Researcher: The target is a HAD hydrolase with this sequence: MSEDSSDWVGVDFDSTLAYLDEWQGKFHLGKPIPAMVAFVRSLLEQGKEVRVMTARVCPDPDYTEEELEEIHRLIEDWTEEHIGTRLSATCMKDRYMIALFDDKAFHVTPNTGIVHIPEDE

The starting binder is a nanobody (VHH): EVQLLESGGGEVQPGGSLRLSCAASGSSISNSVLSWYRQAPGKQREWVSTITSSGEKVYAESVKGRFTISRDNAKNTLYLQMSSLRAEDTAVYYCARFDIGTGSRYPFGLYWGQGTLVTVKP

In silico complex, binder last:
């Protein structure tokens, strides 16, 4: 049960967990998308570790260390408020990420080269 | 093999009620996240409601107070009770099942039904 305690599920922020119509700055976070919030709660209830996988926390030459720390805090506070659990944010995929939910991703069937593109896009 | 089959659609007067069902086969829905979506002609598919495995219910603002999602794990069935129906509720309604699996190959599964038509007529 706990032998894979390092495993985590990544969930994108903008347009996945939170609405994004237009960019309003790095410190502005959109309103929660109810279906995705409920989905993340279900992952947590079933014992999955969830992290917010977002470019918002990626190092940038124009950002100070303090600004990056504030962006991390804003996302963590947002998740505590709207999901009920404070979730860590990352911009890095590591070997322990077992799944990713992202509005800009397409599924590839492993080892086949078959790409699944949604018909209604 | 998991399959979902919607039923209960039809024609109804404004203000009327319908109950949609989605019968699952192939495996139990006990750990599934279940949702209803709808698609009106010429429009993108839109989310209607979700019920989690623990029974938490969430609704789109456009249907809140008029629609009730429920599940019966013993019958392996998802429901949508629709009341106070309006012309804008006319759409093909789809059930969606998301399995949070423990399987080694594909730890998550997403399944869709074929849809059932709801028509609200004046």
């Amino acid at each position: 049960m706990s032998e894979d305690s390092s495993d985590w599920v990544g969930v994108d922020f903008d347009s996945t967990l939170a609405y994004l119509d237009e960019w309003q700055g790095k410190f502005h976070l959109g309103k929660p998308i109810p279906a995705m919030v409920a989905f993340v709660r279900s992952l947590l209830e079933q014992g999955k570790e969830v992290r917010v996988m977002t470019a918002r926390v990626c190092p940038d030459p124009d950002y100070t260390e303090e600004e990056l720390e504030e962006i991390h805090r804003l996302i963590e506070d947002w998740t505590e408020e709207h999901i009920g659990t404070r979730l860590s944010a990352t911009c890095m995929k590591d070997r322990y990420m077992i799944a990713l939910f992202d509005d800009k991703a397409f599924h590839v069937t492993p080892n086949t080269g078959i790409v699944h593109i949604p018909e209604d896009e | 093999e998991v399959q979902l089959l919607e039923s209960g659609g039809g024609e109804v007067q404004p203000g009327g009620s319908l109950r949609l069902s989605c019968a699952a086969s192939g495996s139990s829905i006990s750990n599934s996240v279940l949702s209803w979506y709808r698609q009106a002609p010429g429009k993108q598919r839109e989310w209607v409601s979700t019920i989690t495995s623990s029974g938490e219910k969430v609704y789109a603002e456009s249907v809140k107070g008029r629609f009730t999602i429920s599940r019966d794990n013993a019958k392996n069935t998802l429901y949508l009770q629709m009341s106070s129906l309006r012309a804008e509720d006319t759409a093909v309604y789809y059930c969606a099942r998301f399995d949070i699996g423990t399987g080694s190959r594909y730890p998550f599964g997403l399944y869709w039904g074929q849809g059932t038509l709801v028509t609200v007529k004046p």

Where do they meet?

Modeller: Mainly along a target helix running from P34 to Q46. Its hydrophobic residues F39 and L43 form a patch with strand residues A99 and F101, while R41, S42, E45, Q46 and the adjoining loop's K48 offer polar groups. The binder's CDR3 covers the patch, CDR1 and CDR2 meet the helix, and framework W47 rests against target P34 and A35. Numbering runs sequentially along each chain, without an antibody scheme. All structures and effects on binding are computed, not measured, and reflect how a structure predictor judges the interface.

Researcher: What does F98V do in CDR3?

Modeller: Predicted binding improves, and this becomes the baseline. The binder's phenylalanine lies against target F39 and F101, whereas valine keeps only F39. A smaller side chain may let the loop settle more comfortably, but the contacts alone don't explain the gain.

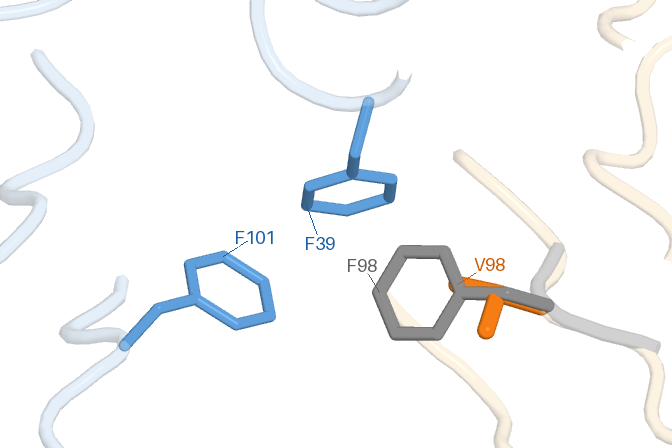
F98V beside target F39 and F101, with the old side chain gray, the new one orange and target residues blue. Throughout, dashed lines are the polar contacts of just the one model drawn; the text follows the consensus of the predictions, so the two can differ.

Researcher: And V33N+Y106W, in CDR1 and CDR3?

Modeller: The modelled interaction gets weaker, so both are dropped. In the baseline, binder V33 grazes target S42 and Y106 has no consistent partner. The mutant cannot be placed reliably, so it is unclear whether the polar amide or the larger ring is responsible.

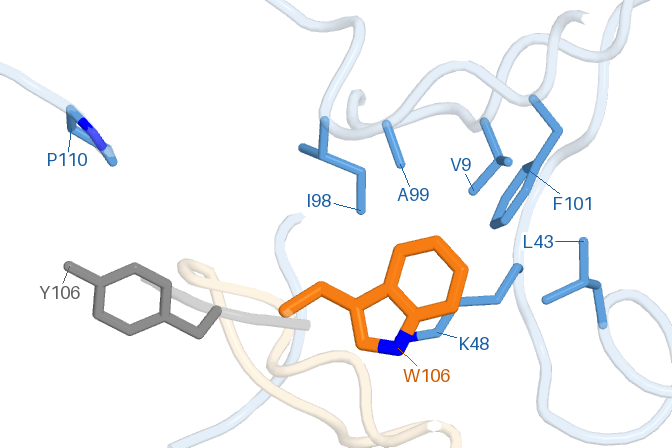
Y106W with target V9, L43, K48, I98, A99, F101 and P110.

Researcher: How does S53D+F108Y fare?

Modeller: Predicted binding is greatly reduced, and the baseline stays. S53 in CDR2 only brushes target Q46, but F108 in CDR3 nestles among target V9, F39, L43, A99 and F101. Burying a tyrosine hydroxyl there could be costly, although the mutant has no dependable structure and the new aspartate may contribute.

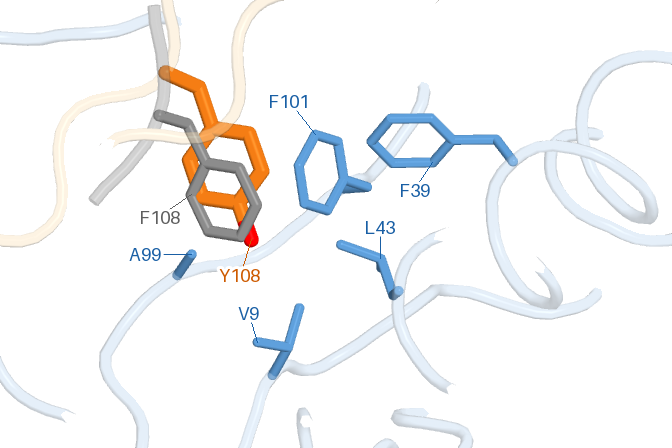
F108Y among target V9, F39, L43, A99 and F101.

Researcher: What about N31T+T50S?

Modeller: That pair weakens the modelled interaction and is discarded. N31 in CDR1 makes a backbone hydrogen bond with target Q46, while T50 in CDR2 has no stable contact. Both mutations alter branching near the backbone, which might affect loop shape, but the resulting pose is too uncertain to tell.

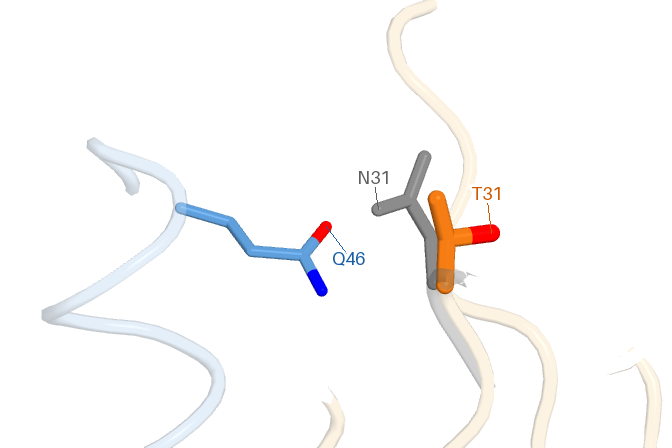
N31T next to target Q46.

Researcher: And N31S alone?

Modeller: Predicted binding is essentially unchanged, so the baseline keeps N31. Serine preserves the backbone hydrogen bond with target Q46, suggesting that this contact doesn't need the asparagine side chain.

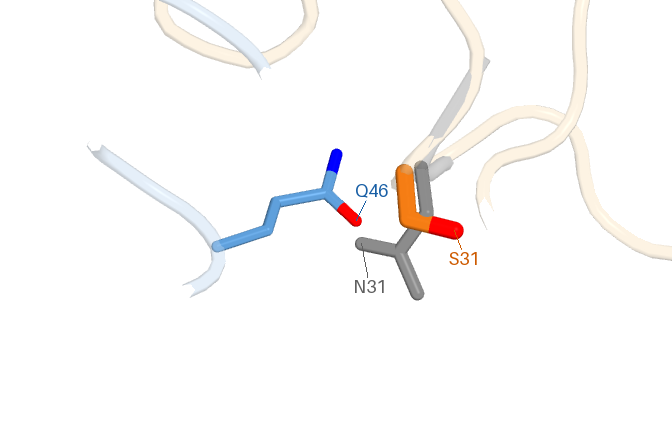
N31S next to target Q46.

Researcher: What comes of V33I+T102S?

Modeller: Predicted binding is reduced, and neither is kept. Binder V33 and T102 only skim target S42 and K48, respectively. One mutation adds a methyl group and the other removes one; without a trustworthy pose, the contacts don't explain the loss.

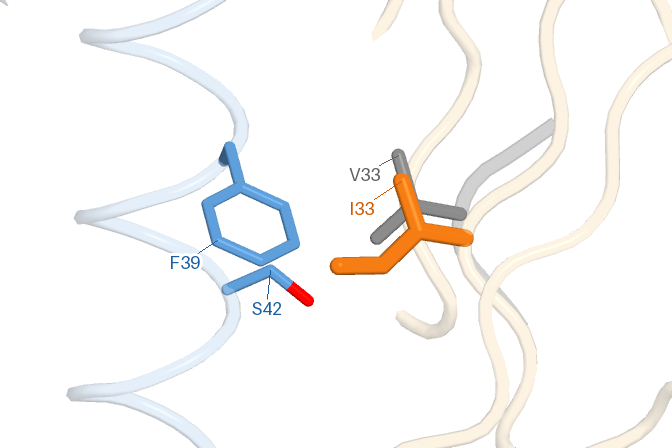
V33I with target F39 and S42.

Researcher: What happens with E56D+F108T?

Modeller: The modelled interaction gets much weaker, leaving the baseline as it is. E56 in CDR2 forms a salt bridge with target R41, which the shorter aspartate might struggle to reach. Threonine at binder 108 would fill far less of the hydrophobic patch than phenylalanine. Both explanations are inferences, since the mutant's placement is unresolved.

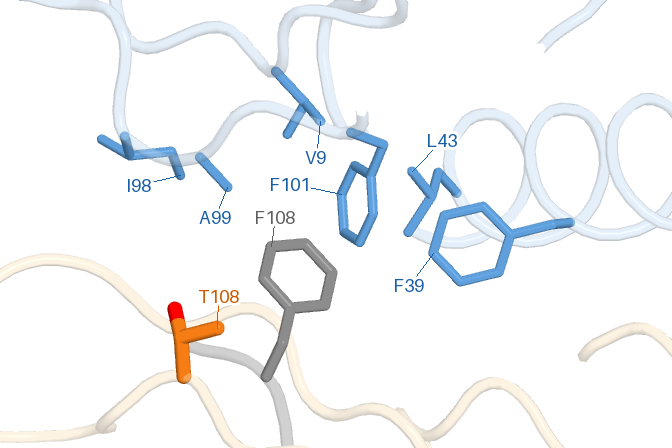
F108T among target V9, F39, L43, I98, A99 and F101.

Researcher: And I100W, in CDR3?

Modeller: Predicted binding is sharply reduced, so isoleucine stays. It fits between target S42, L43, Q46 and K48, at the end of the helix. Tryptophan yields no convincing complex, suggesting that its broad, rigid ring doesn't suit this space.

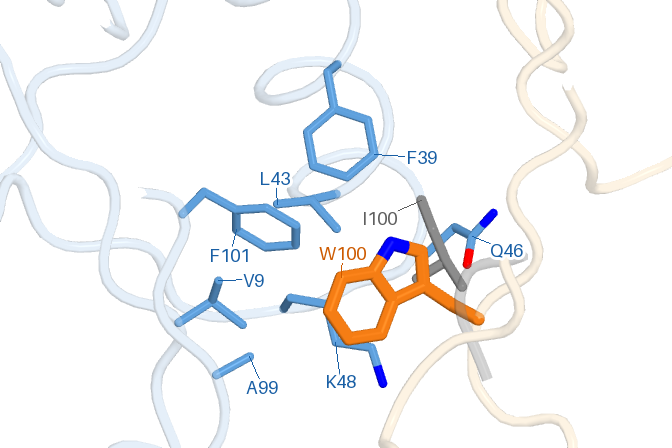
I100W with target V9, F39, L43, Q46, K48, A99 and F101.

Researcher: How about V58L+T102I?

Modeller: The modelled interaction becomes far weaker, and both are set aside. V58 in CDR2 rests on target A38, and T102 in CDR3 lightly touches target K48. Both replacements add hydrophobic bulk, but no reliable arrangement emerges, and the old contacts don't account for so large a loss.

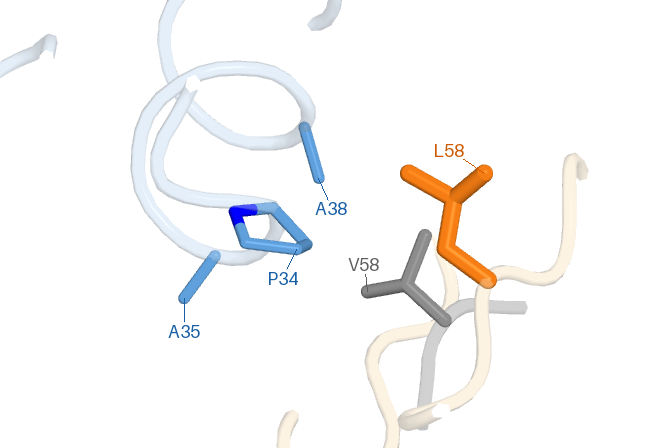
V58L near target P34, A35 and A38.

Researcher: What does G101E+P107A do to CDR3?

Modeller: It greatly reduces predicted binding and is not carried forward. Binder G101 makes a backbone hydrogen bond with target K48, and P107 grazes target I98. Losing proline's constraint could loosen the loop, or glutamate's charge could be unwelcome. The mutant's pose is uncertain, and the trial doesn't separate the two.

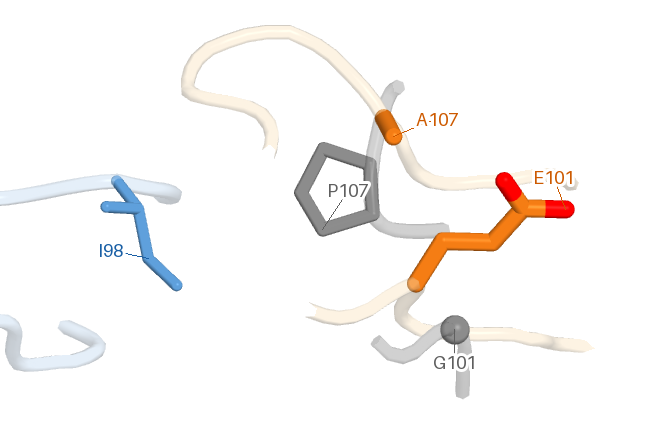
G101E+P107A with target I98.

Researcher: And V33H+G103S?

Modeller: The modelled interaction gets much stronger, and both join the baseline. Where valine hardly reaches target S42, binder H33 lies against A38, F39 and S42 and hydrogen bonds to that serine. Binder T52, S53 and S54 also gain hydrogen bonds with target E45. Histidine offers a flat ring and polar nitrogens, a plausible match for this mixed surface. Binder S103 has no lasting contact, though an indirect contribution remains possible.

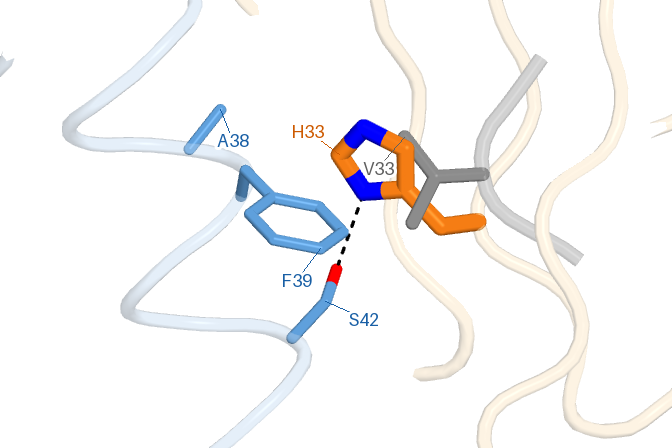
V33H with target A38, F39 and S42.

Researcher: What follows from T52N+I100E?

Modeller: Predicted binding is much reduced, so the baseline holds. Binder T52 hydrogen bonds to target E45, and I100 sits against target S42, L43, Q46 and K48. Asparagine may disturb that bond, while glutamate would put a charge beside the leucine, perhaps outweighing any attraction to the lysine. There is no credible mutant pose to check either idea.

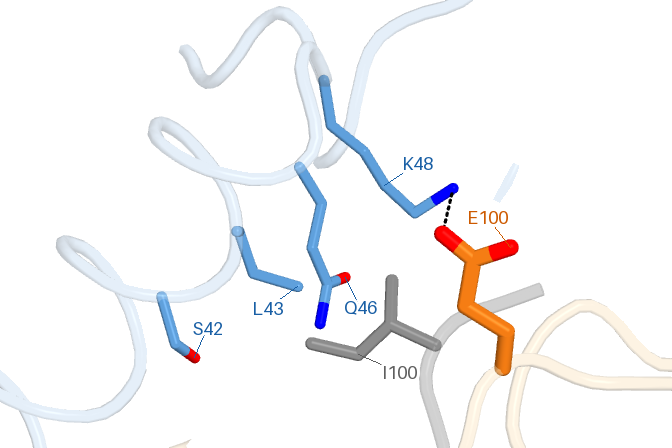
I100E among target S42, L43, Q46 and K48.

Researcher: And T50N by itself?

Modeller: The modelled interaction is far weaker, and threonine is retained. In this baseline, binder T50 presses against target A38, whereas asparagine only brushes A35 and A38. Threonine's methyl group probably suits that small nonpolar surface better than an amide does.

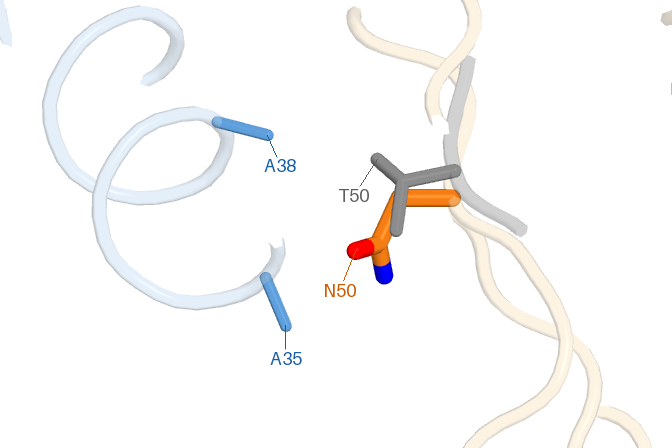
T50N beside target A35 and A38.

Researcher: How does N31Q+G101W turn out?

Modeller: Predicted binding improves, making this the baseline. Binder 31 touches target Q46 only lightly before and after, and W101 keeps glycine's backbone hydrogen bond with target K48. The shifts are in CDR2: T52 gains packing against target A38, S53 trades hydrogen bonds with target E45 and Q46 for packing and a backbone bond with S42, and V58 loses its packing against target P34. The local contacts don't explain the gain, so neither mutation can take the credit.

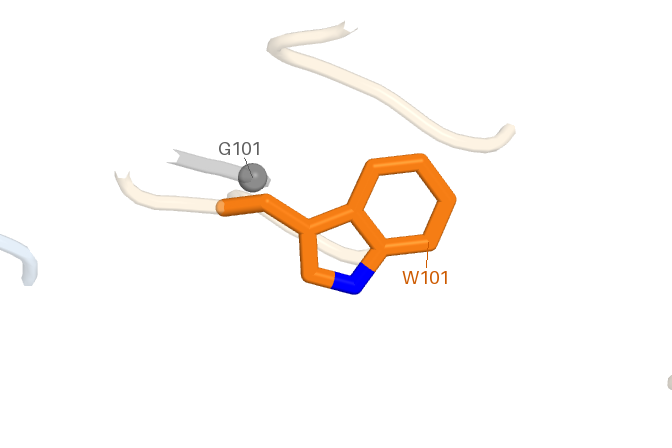
G101W, with no target residue near enough to be drawn.

Researcher: What about Q31R+H33I, both in CDR1?

Modeller: The modelled interaction weakens, and the pair is dropped. Binder R31 gains packing and a backbone hydrogen bond with target Q46. I33 still meets target F39 and S42, but lacks histidine's contact with A38 and hydrogen bond to S42. Binder T50 also loses its packing against target A38, and T52 its bond to target E45. This suggests that histidine helps seat CDR2, although arginine's effect isn't isolated.

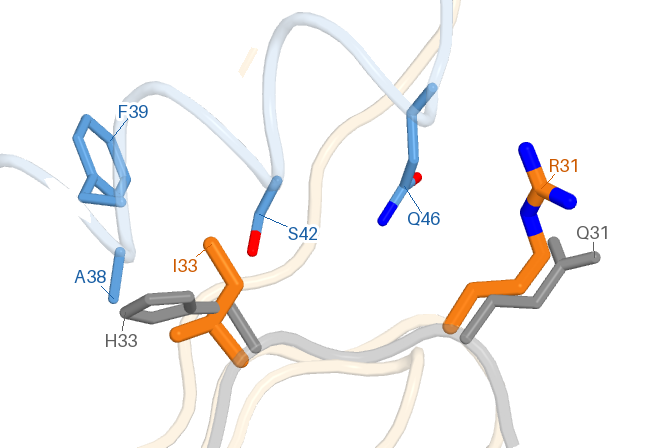
Q31R+H33I with target A38, F39, S42 and Q46.

Researcher: And V58W+T102S?

Modeller: Predicted binding is improved, and both enter the baseline. Binder V58 only skims target P34 and A38, whereas tryptophan lies against V37 and A38, plausibly covering the helix better. Binder S102 stays peripheral, near target S2 and K48. Binder Q31 gains a hydrogen bond to target Q46, and S53 switches back from target S42 to E45 and Q46. The ring is a tempting explanation, but the mutations come together.

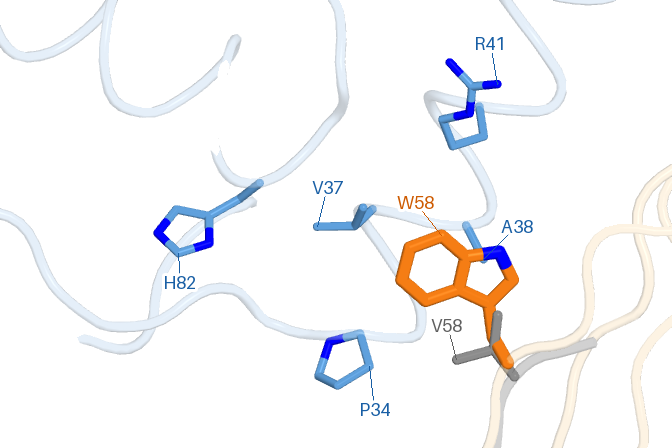
V58W with target P34, V37, A38, R41 and H82.

Researcher: What is the effect of S54D+S104A?

Modeller: Predicted binding is reduced, so both serines stay. S54 in CDR2 hydrogen bonds to target E45; aspartate loses that bonding and puts one negative charge beside another. In CDR3, alanine removes the hydrogen bond from S104 to target D7. Binder T52 also loses its bond to target E45, and Q31 one to target Q46. Either mutation could account for the decline.

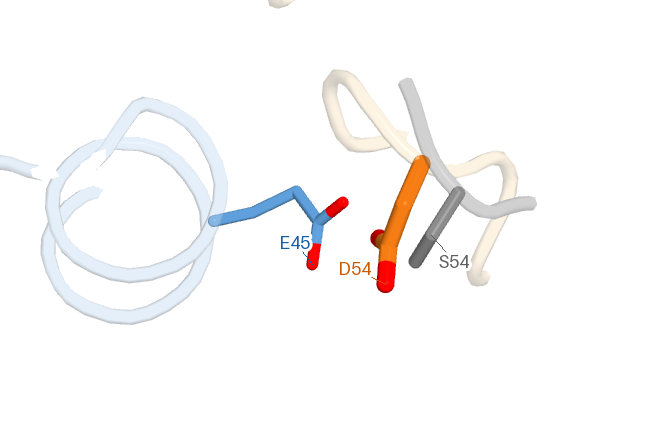
S54D beside target E45.

Researcher: And S102F+F108Y?

Modeller: The modelled interaction gets weaker, and the baseline stands. Binder F102 moves in against target V9, L43, K48, I98 and A99, while Y108 gives up phenylalanine's contacts with target L43, A99 and F101. Binder Q31 and S53 lose hydrogen bonds to target Q46. The patch appears to take the new phenylalanine in place of the tyrosine, consistent with a dislike of buried hydroxyls, at some cost along the helix.

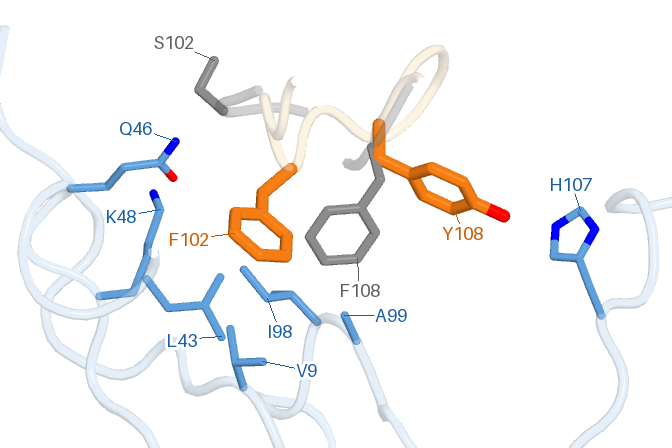
S102F+F108Y, with the old binder overlaid on the new pose, among target V9, L43, Q46, K48, I98, A99 and H107.

Researcher: Which design comes out best overall?

Modeller: The one carrying N31Q+V33H+V58W+F98V+G101W+T102S+G103S. Its predicted binding is greatly improved over the start, and its interface is modelled with confidence.

Its sequence is: EVQLLESGGGEVQPGGSLRLSCAASGSSISQSHLSWYRQAPGKQREWVSTITSSGEKWYAESVKGRFTISRDNAKNTLYLQMSSLRAEDTAVYYCARVDIWSSSRYPFGLYWGQGTLVTVKP

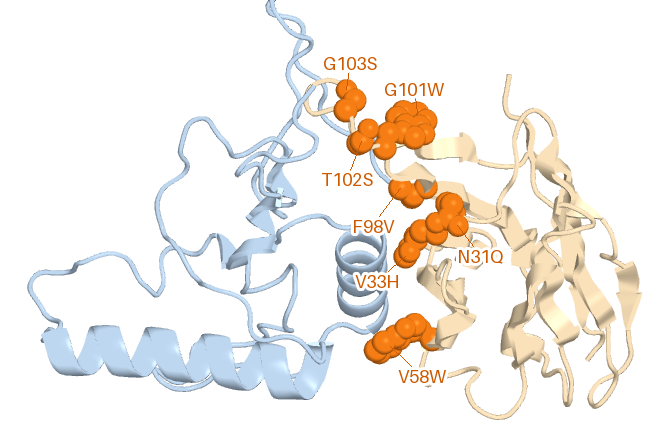
The whole final complex, with the target pale blue, the binder pale orange and side chains that differ from the start as orange spheres.

Researcher: What does this target want from a binder?

Modeller: The predictions favor well-fitted hydrophobic side chains in CDR3: valine at 98 against target F39, isoleucine at 100 against L43 and the helix end, and phenylalanine at 108 against target L43, A99 and F101.

Along the helix, they favor designs with histidine at binder 33, which both packs and hydrogen bonds at target S42, plus T50 and W58 against target A38. Small hydroxyl side chains at binder 52 to 54 complement target E45. Around these, binder E56 pairs with target R41, Q31 with target Q46, and S104 with target D7. Binder 31 and 101 tolerate some variation, perhaps because their hydrogen bonding involves backbone.

The clearest things to avoid are tryptophan at binder 100 and asparagine at 50, each unfavorable alone. Paired mutations also argue, less directly, against acidic residues at binder 53, 54 or 100, a hydroxyl-bearing residue at 108, and replacing H33 with a purely hydrophobic side chain.